# Shaping a minibinder against a thioredoxin family protein

A tryptophan sits in a loop just ahead of a pair of closely spaced cysteines in this target, a thioredoxin family protein from Persicobacteraceae. The binder designed against that site was a 76-residue minibinder. Every structure and binding effect described here was predicted by computation, and none was measured.

Target sequence: MRQRIALLLLVGALFASSAFAQKKKIYDPSLNGKKQLLEAVTKAQATGKNVFVQVGGNWCSWCIKFEKFVNFNNDLGEILEKNYITVHLNYSKSNKNWDALEQLGFPQRFGFPVFVILDKNGNRIHTQDSGYLEKDGGYDHDKVKRFLENWTPKALSAESYKDKK

Starting binder: VTDEEVFERVRRRFERKIAEAGATTTDEREDVFFDFMEELMELAPFEDSGEEDNVDAALFLRPPSSYERRLFEVAQ

Modelled complex:
């Protein structure tokens, strides 16, 4: 009886420890970045979306600030959910994802976070320096919204512009 | 305190970490960069911790624009 109770308590403690780690887990260093990109493109193709790649790491305060910003602003989160498959591409000491970064055209040259847009066929169509999205020590809602809206499948579709003739 | 004053304090601390590690190659300086950035993140999340003495934790509450990029460039 005591051994079975101790085992149940030990298992419960392991689950509690996992819950404490969740706040810093925007990026997962254990994932293979090229595999993440392939899976995202496959899903983007199946759902008619583009791919939104956030390059950075859990060490990056402006990366975490961006994630919080889009989650706090419901309209930005809605644009992301409806139009993009999001990939958090980890770049860290334990996993530098060099082959994924090469595939993306070395976006780290812009610093962190840097955002890469792939179309549903896996073509890189944009790389966004996050510095252009800032205002007053944070992210600017209208700049971020305009950025996300400009790279949606709808924004890139000729259908959206047929009434301009 | 200006954003440039905050960055300058952070940059000098990072350069000291590079020197202390003996990091002379780009790969070595990048490893110091990641370690340093993780150290800074540990200071910032505790706004009401009261750890305001010799560590500039308050500097991280209002991080300078583009400081991760600028520090990464120092590592290059």
């Amino acid at each position: 009886m005591r051994q079975r109770i101790a085992l149940l308590l030990l298992v419960g403690a392991l689950f509690a420890s996992s819950a404490f780690a969740q706040k810093k887990k925007i990026y997962d260093p254990s994932l293979n970045g090229k595999k993440q990109l392939l899976e995202a493109v496959t899903k983007a193709q199946a759902t008619g979306k583009n791919v939104f790649v956030q390059v950075g790491g859990n060490w990056c305060s402006w990366c975490i600030k961006f994630e919080k910003f889009v989650n706090f602003n419901n309209d930005l989160g809605e644009i992301l959910e409806k139009n993009y498959i999001t990939v958090h591409l980890n770049y860290s000491k334990s996993n530098k994802n060099w082959d994924a970064l090469e595939q993306l055209g070395f976006p780290q040259r812009f610093g962190f976070p840097v955002f890469v847009i792939l179309d549903k066929n896996g073509n890189r169509i944009h790389t966004q320096d996050s510095g252009y999205l800032e205002k007053d020590g944070g992210y600017d809602h209208d700049k971020v919204k305009r950025f996300l809206e400009n790279w949606t499948p709808k924004a890139l579709s000729a259908e959206s512009y047929k009434d301009k003739k | 305190v200006t954003d440039e004053e905050v960055f300058e304090r952070v940059r000098r601390r990072f350069e000291r970490k590079i020197a202390e590690a003996g990091a002379t190659t780009t790969d070595e300086r990048e490893d110091v960069f990641f370690d340093f950035m993780e150290e800074l993140m540990e200071l910032a999340p505790f706004e009401d911790s009261g750890e305001e003495d010799n560590v500039d934790a308050a500097l991280f509450l209002r991080p300078p624009s583009s400081y991760e990029r600028r520090l990464f460039e120092v590592a290059q």

In the starting model, the binder's second helix lay against that tryptophan, Trp59, and reached the target's Tyr91, Ser92, Lys93 and Lys96. Its fourth helix met the target's Ser61, Trp62, Phe110, Phe112 and Glu134. Each variant was made from the current lead, the best design up to that point, and compared with it.

## Lysine in place of Arg29, alanine in place of Glu47

The variant with lysine in place of Arg29 and alanine in place of Glu47 was predicted to bind far better than the starting design. Neither position, one in the second helix and one in a loop, touched the target consistently before or after.

New hydrogen bonds appeared elsewhere, from the backbones of binder Leu61 and Ser65 to target Lys65 and Glu134, respectively, and from binder Arg69 to the backbone of target Phe110. The effect may have been indirect, and neither swap could be credited alone. Both were carried forward in the new lead.

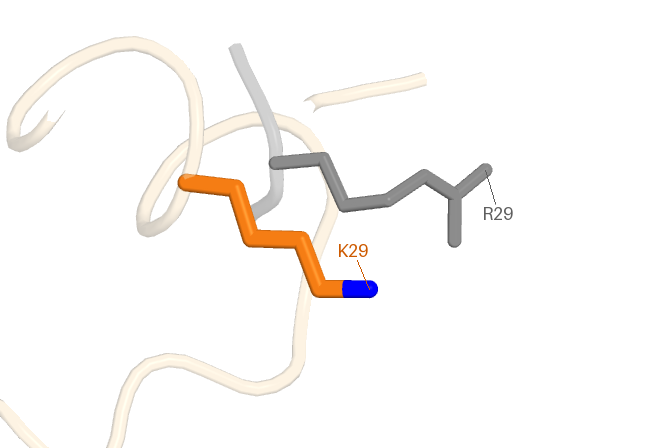
Lysine in place of Arg29, with the old side chain gray and the new one orange; target residues, blue in other close-ups, are too distant to be drawn. Here and below, any dashes link polar atoms that lie close in one sampled model; the text follows the consensus of the predictions, so the two can differ.

## Leucine in place of Met41

When leucine was introduced in place of Met41, the predicted complex was about as tight as before. Both side chains rested against the target's Trp59, Ser61 and Ile64. They are hydrophobic and similar in size, so either apparently filled this spot on the second helix. The current lead kept methionine.

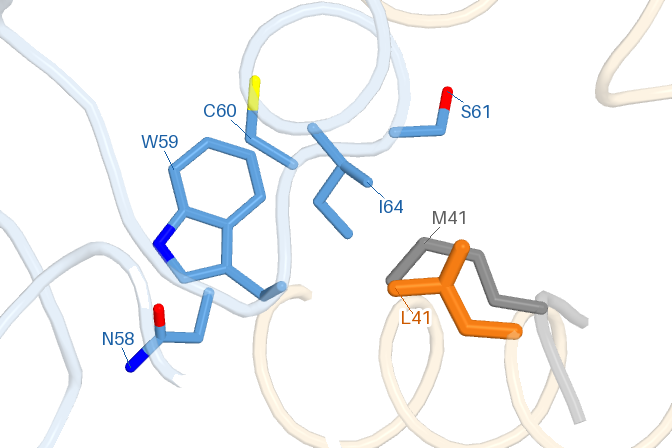
Leucine in place of Met41, beside target Trp59, Ser61 and Ile64.

## Glutamine in place of Phe34

With glutamine in place of Phe34, the binder was expected to bind worse than the current lead. From the second helix, the phenylalanine ring had touched the target's Trp59, Tyr91, Ser92, Lys93 and Lys96. Glutamine still met Trp59 and Ser92 and hydrogen-bonded to the Lys93 backbone, but lost Tyr91 and Lys96.

Lysine has a long hydrocarbon stem, so lysines and aromatic residues together can make a good seat for a ring. The new hydrogen bond seemingly did not repay the lost packing, and Phe34 stayed.

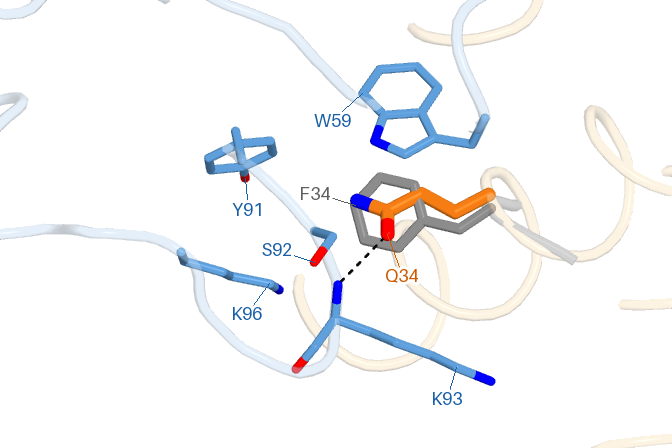
Glutamine in place of Phe34, among target Trp59, Tyr91, Ser92, Lys93 and Lys96.

## Tyrosine in place of Phe33, proline in place of Phe34

In the modelled complex, the variant with tyrosine in place of Phe33 and proline in place of Phe34 bound far less favorably than the current lead. Both phenylalanines had leaned on target Trp59, and the variant could not be placed reliably on the target. Proline lacks the backbone hydrogen that a helix needs, which made it a plausible culprit, though the tyrosine's share was unknown. Neither swap was kept.

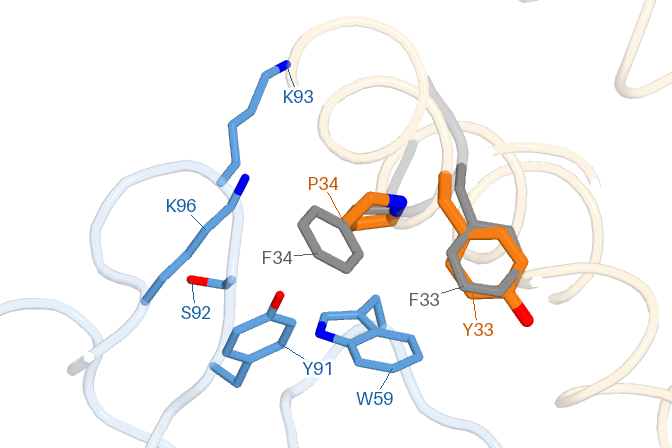
Tyrosine in place of Phe33 and proline in place of Phe34, laid onto the earlier pose near target Trp59, Tyr91 and Lys93.

## Serine in place of Phe34, tyrosine in place of Asp35

Serine in place of Phe34, together with tyrosine in place of Asp35, looked like a large step backward in the predictions. No dependable binding arrangement emerged. Serine is much too small to cover the ring's footprint, and tyrosine cannot replace the salt bridge from Asp35 to target Lys93. Either loss could have mattered, and the pair was dropped.

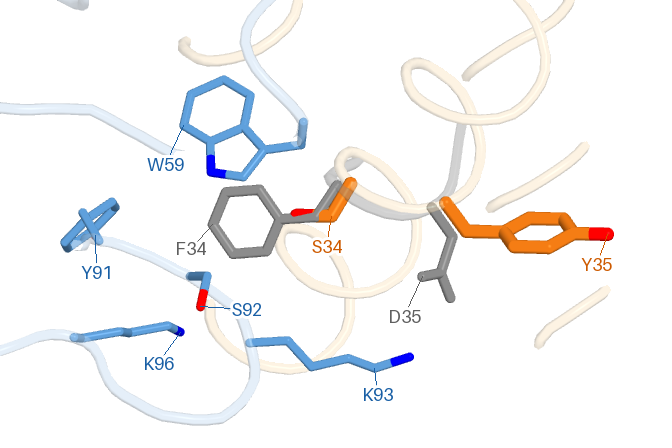
Serine in place of Phe34 and tyrosine in place of Asp35, superimposed on the earlier pose near target Trp59, Lys93 and Lys96.

## Glutamate in place of Phe34, isoleucine in place of Glu42

The binder bearing glutamate in place of Phe34 and isoleucine in place of Glu42 was predicted to underperform the current lead. Glutamate touched the target's Trp59, Ser92 and Lys93 and hydrogen-bonded to the Lys93 backbone. Like glutamine, it gave up Tyr91 and Lys96, and it formed no salt bridge with either lysine. Position 42 had no lasting target contact in either form, so the missing ring was the likelier cause. The lead was unchanged.

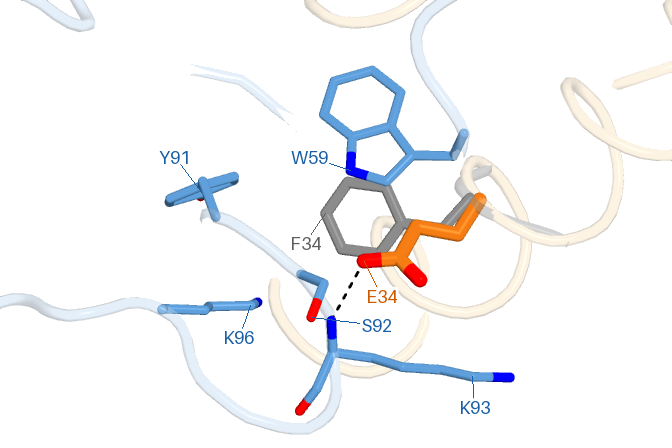
Glutamate in place of Phe34, facing target Trp59, Tyr91, Ser92, Lys93 and Lys96.

## Aspartate in place of Glu30

For aspartate in place of Glu30, the prediction was much worse binding. From the second helix, Glu30 had hydrogen-bonded to target Tyr91 and formed a salt bridge with target Lys96. Aspartate only grazed Tyr91. It carries the same charge on a side chain one carbon shorter, which suggested that reach mattered here. Glu30 remained.

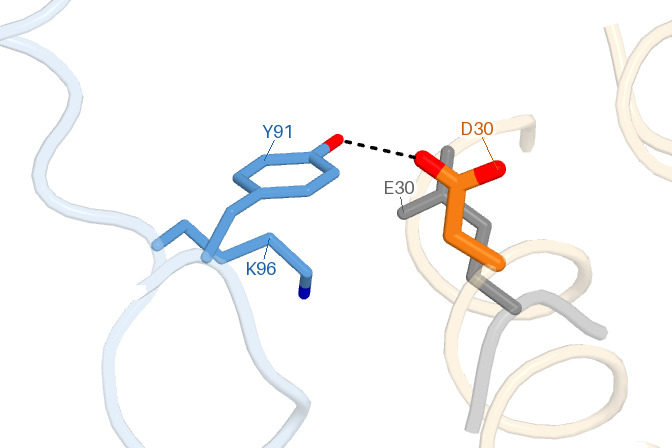
Aspartate in place of Glu30, near target Tyr91 and Lys96.

## Isoleucine in place of Glu38

Once isoleucine stood in place of Glu38, the computed complex was tighter. Both residues lay against target Trp59 from the second helix, but a hydrocarbon side chain probably suited the tryptophan's ring better than a carboxylate, which is costly to shield from water. The gain came even though binder Arg69 lost a salt bridge to target Asp129. This variant became the current lead.

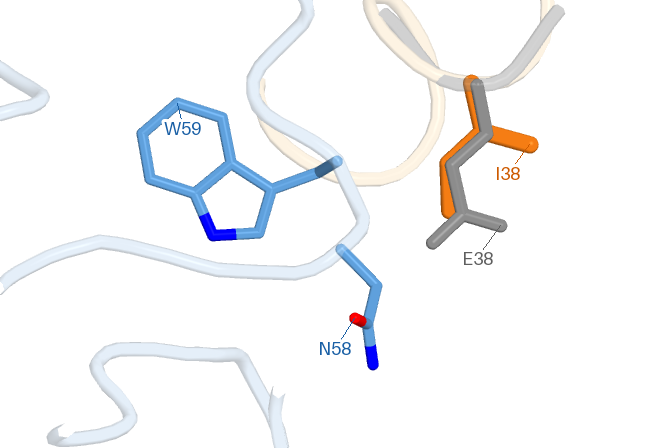
Isoleucine in place of Glu38, next to target Asn58 and Trp59.

## Arginine in place of Glu68

The variant with arginine in place of Glu68 bound worse, according to the model. In the fourth helix, glutamate had hydrogen-bonded to target Ser61 and rested on target Trp62. Arginine kept the Trp62 contact and paired with target Glu134, but lost Ser61.

Nearby, binder Ser65 lost its packing on Trp62 and its backbone bond to Glu134, and binder Met41 left target Ile64. The new salt bridge and a few gains elsewhere apparently did not offset this disturbance, so Glu68 was retained.

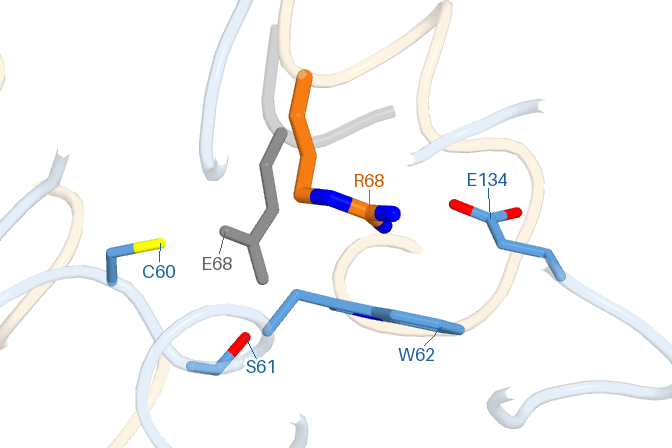
Arginine in place of Glu68, with target Cys60, Ser61, Trp62 and Glu134.

## Tyrosine in place of Phe34, phenylalanine in place of Asp35

In the calculations, the variant with tyrosine in place of Phe34 and phenylalanine in place of Asp35 bound far less favorably than the current lead. Its position on the target was too uncertain to read contacts from. Tyrosine preserved a ring at 34, but its hydroxyl may have fitted poorly, and phenylalanine removed the charge that had paired with target Lys93. The two effects could not be separated, and both swaps were discarded.

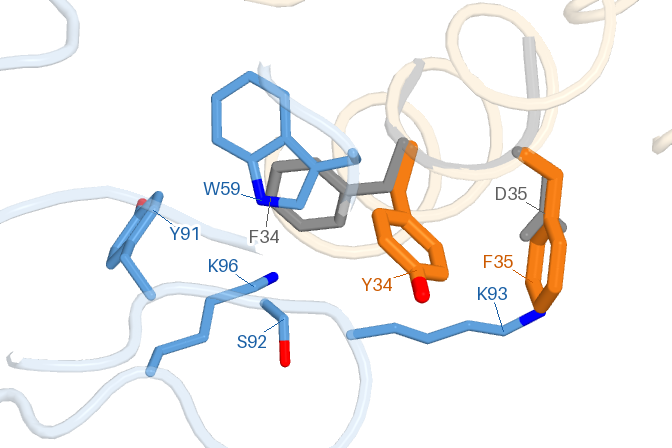
Tyrosine in place of Phe34 and phenylalanine in place of Asp35, overlaid on the earlier pose near target Trp59, Tyr91 and Lys93.

## Aspartate in place of Glu30, alongside Ile38

Aspartate in place of Glu30, now in the lead containing Ile38, again looked like a major predicted setback. This time it kept the hydrogen bond to target Tyr91, and binder Arg69 regained its bridge to target Asp129. What both aspartate variants lacked was the salt bridge from position 30 to target Lys96, which pointed to that pairing as the important one. Glutamate stayed.

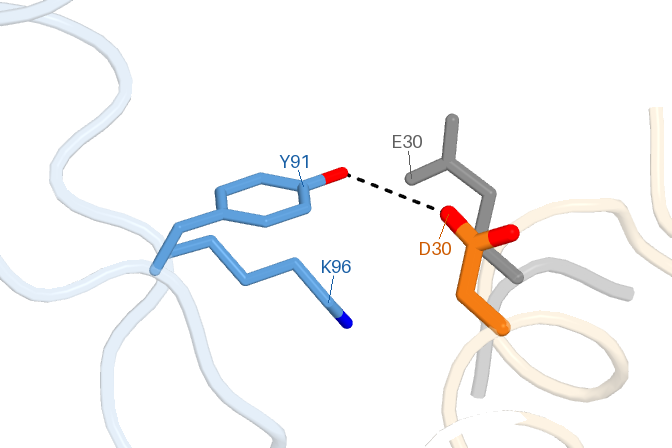
Aspartate in place of Glu30 in the Ile38 binder, with target Tyr91 and Lys96.

## Threonine in place of Ser65

The binder bearing threonine in place of Ser65 fell far short of the current lead in the predictions. In the fourth helix, serine had touched target Trp62 and hydrogen-bonded to target Glu134 through both backbone and side chain. Threonine kept all of this and added packing against Glu134, while the bridge from binder Arg69 to target Asp129 returned.

The contacts did not explain the loss, although threonine's branched side chain is generally less comfortable in a helix. Serine was kept.

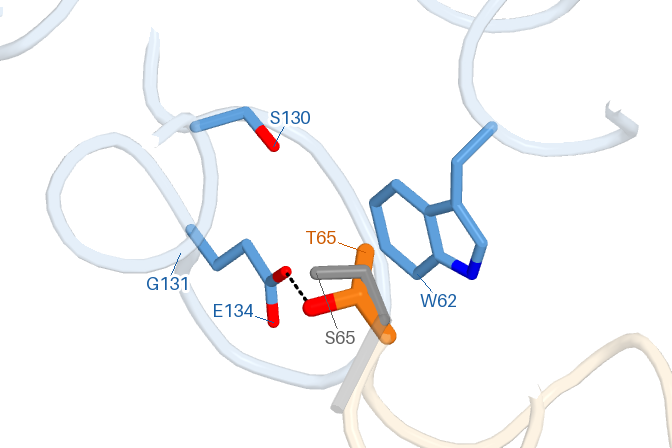
Threonine in place of Ser65, near target Trp62, Ser130, Gly131 and Glu134.

## Valine in place of Phe34, leucine in place of Ile38

With valine in place of Phe34 and leucine in place of Ile38, the computed verdict was far weaker binding. Leucine met target Trp59 just as isoleucine had. Valine also touched Trp59, but lost the target's Tyr91, Ser92, Lys93 and Lys96. A small hydrophobic residue seemed unable to span the patch, though leucine may have contributed to the loss. Neither swap was adopted.

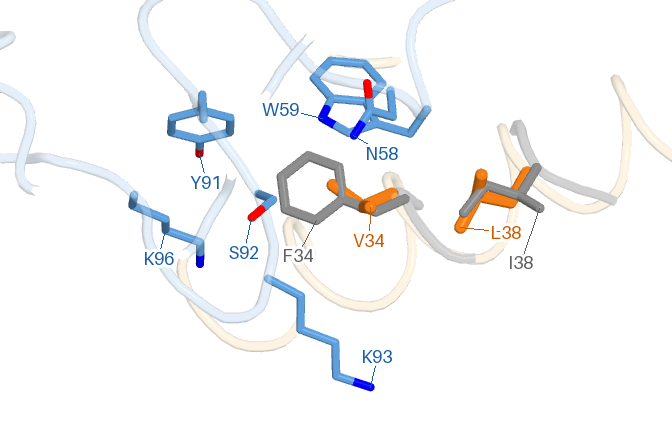
Valine in place of Phe34 and leucine in place of Ile38, around target Trp59, Tyr91, Lys93 and Lys96.

## Phenylalanine in place of Glu30

When phenylalanine was put in place of Glu30, the modelled complex was much weaker. The ring merely brushed target Tyr91 and could form neither glutamate's hydrogen bond to it nor the salt bridge to target Lys96. Binder Asp27 lost its own bridge to Lys96 as well. This agreed with the idea that the lysine needed an acid within reach, and the lead kept Glu30.

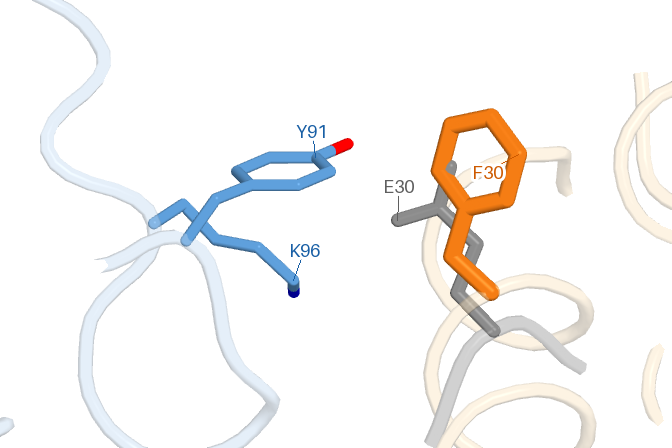
Phenylalanine in place of Glu30, beside target Tyr91 and Lys96.

## Tryptophan in place of Phe72

The variant with tryptophan in place of Phe72 was expected to bind worse. Phenylalanine, in the fourth helix, had packed against target Phe112, and the larger ring reached target Tyr91 too. Other contacts also appeared, but binder Ser65 lost its backbone bond to target Glu134. The extra bulk may have nudged the helix out of position, so more contact did not mean a better prediction. Phe72 remained.

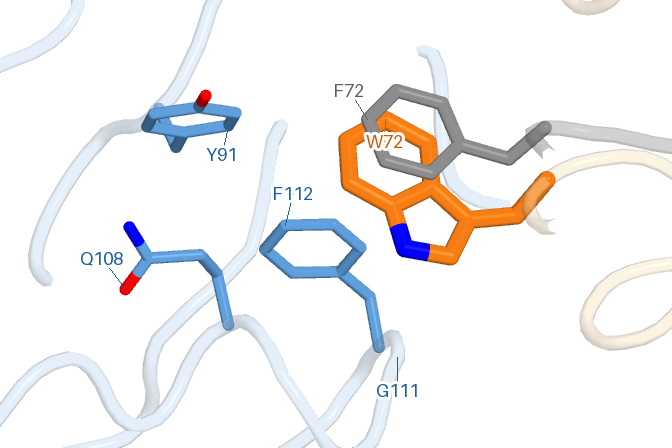
Tryptophan in place of Phe72, with target Tyr91, Gln108, Gly111 and Phe112.

## Alanine in place of Leu61

In the predicted complex, the variant with alanine in place of Leu61 bound far less favorably than the current lead. Leu61, in the binder's third helix, had hydrogen-bonded through its backbone to target Lys65. Alanine made no persistent contact, and the backbone bond from binder Ser65 to target Glu134 also vanished.

Since alanine has the same backbone atoms, the leucine side chain may have been holding this stretch of the binder in shape. The swap was not kept.

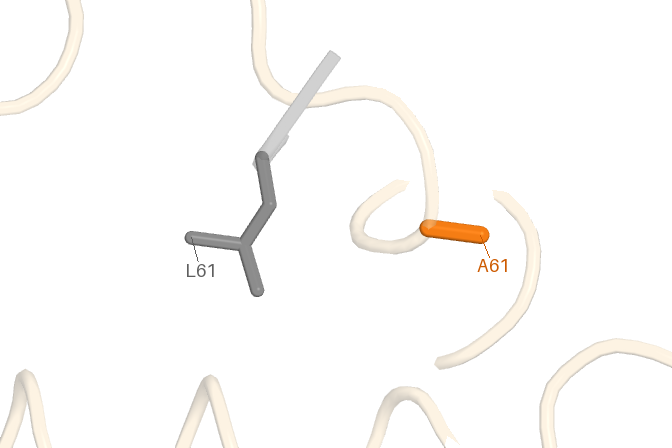
Alanine in place of Leu61, with the old binder laid onto the new pose and no target residue near enough to draw.

## Leucine in place of Pro63

Leucine in place of Pro63 looked like an improvement in the predictions. Both versions of this binder loop residue made only glancing contact with target Trp62, and the visible gain was distant packing between binder Glu30 and target Tyr91. The local contacts offered no clear explanation, though removing proline may have let the loop settle differently. The swap was carried forward.

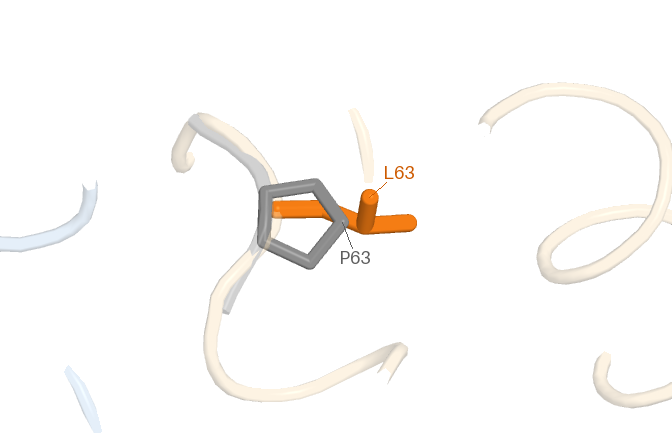
Leucine in place of Pro63, with no target residue close enough to be shown.

## The final design

The best design overall carried lysine in place of Arg29, isoleucine in place of Glu38, alanine in place of Glu47 and leucine in place of Pro63. It was predicted to bind far better than the starting design, and its interface was modelled with confidence.

Final binder: VTDEEVFERVRRRFERKIAEAGATTTDEKEDVFFDFMIELMELAPFADSGEEDNVDAALFLRLPSSYERRLFEVAQ

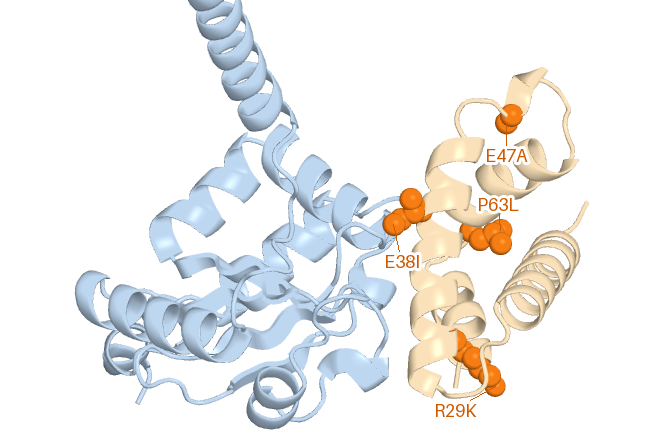
The whole final complex, with the target pale blue, the binder pale orange and the side chains that differ from the start as orange spheres.

## What this target wants from a binder

The predictions favored hydrophobic cover for target Trp59, supplied by the binder's Phe33, Phe34, Met37, Ile38 and Met41, with leucine an equal choice at 41. Phe34 also reached across to target Tyr91 and the neighboring lysines. Every variant that replaced it fared worse, although only glutamine was tested alone.

Around that patch, the models favored acids facing the lysines: binder Asp27, Glu30 and Asp31 for target Lys96, and binder Asp35 for target Lys93. Position 30 appeared to need both the charge and the length of glutamate. Farther along the binder, the preferred residues were Leu61, whose backbone met target Lys65, a small Ser65 at target Glu134, Glu68 at target Ser61 and Trp62, and Phe72 at target Phe112. Leucine was favored at 63, and Lys29 and Ala47 as a pair, for reasons the contacts left open.

The predictions argued against small or polar residues at 34, a shorter or uncharged residue at 30, branching at 65, a reversed charge at 68, a larger ring at 72 and a trimmed side chain at 61.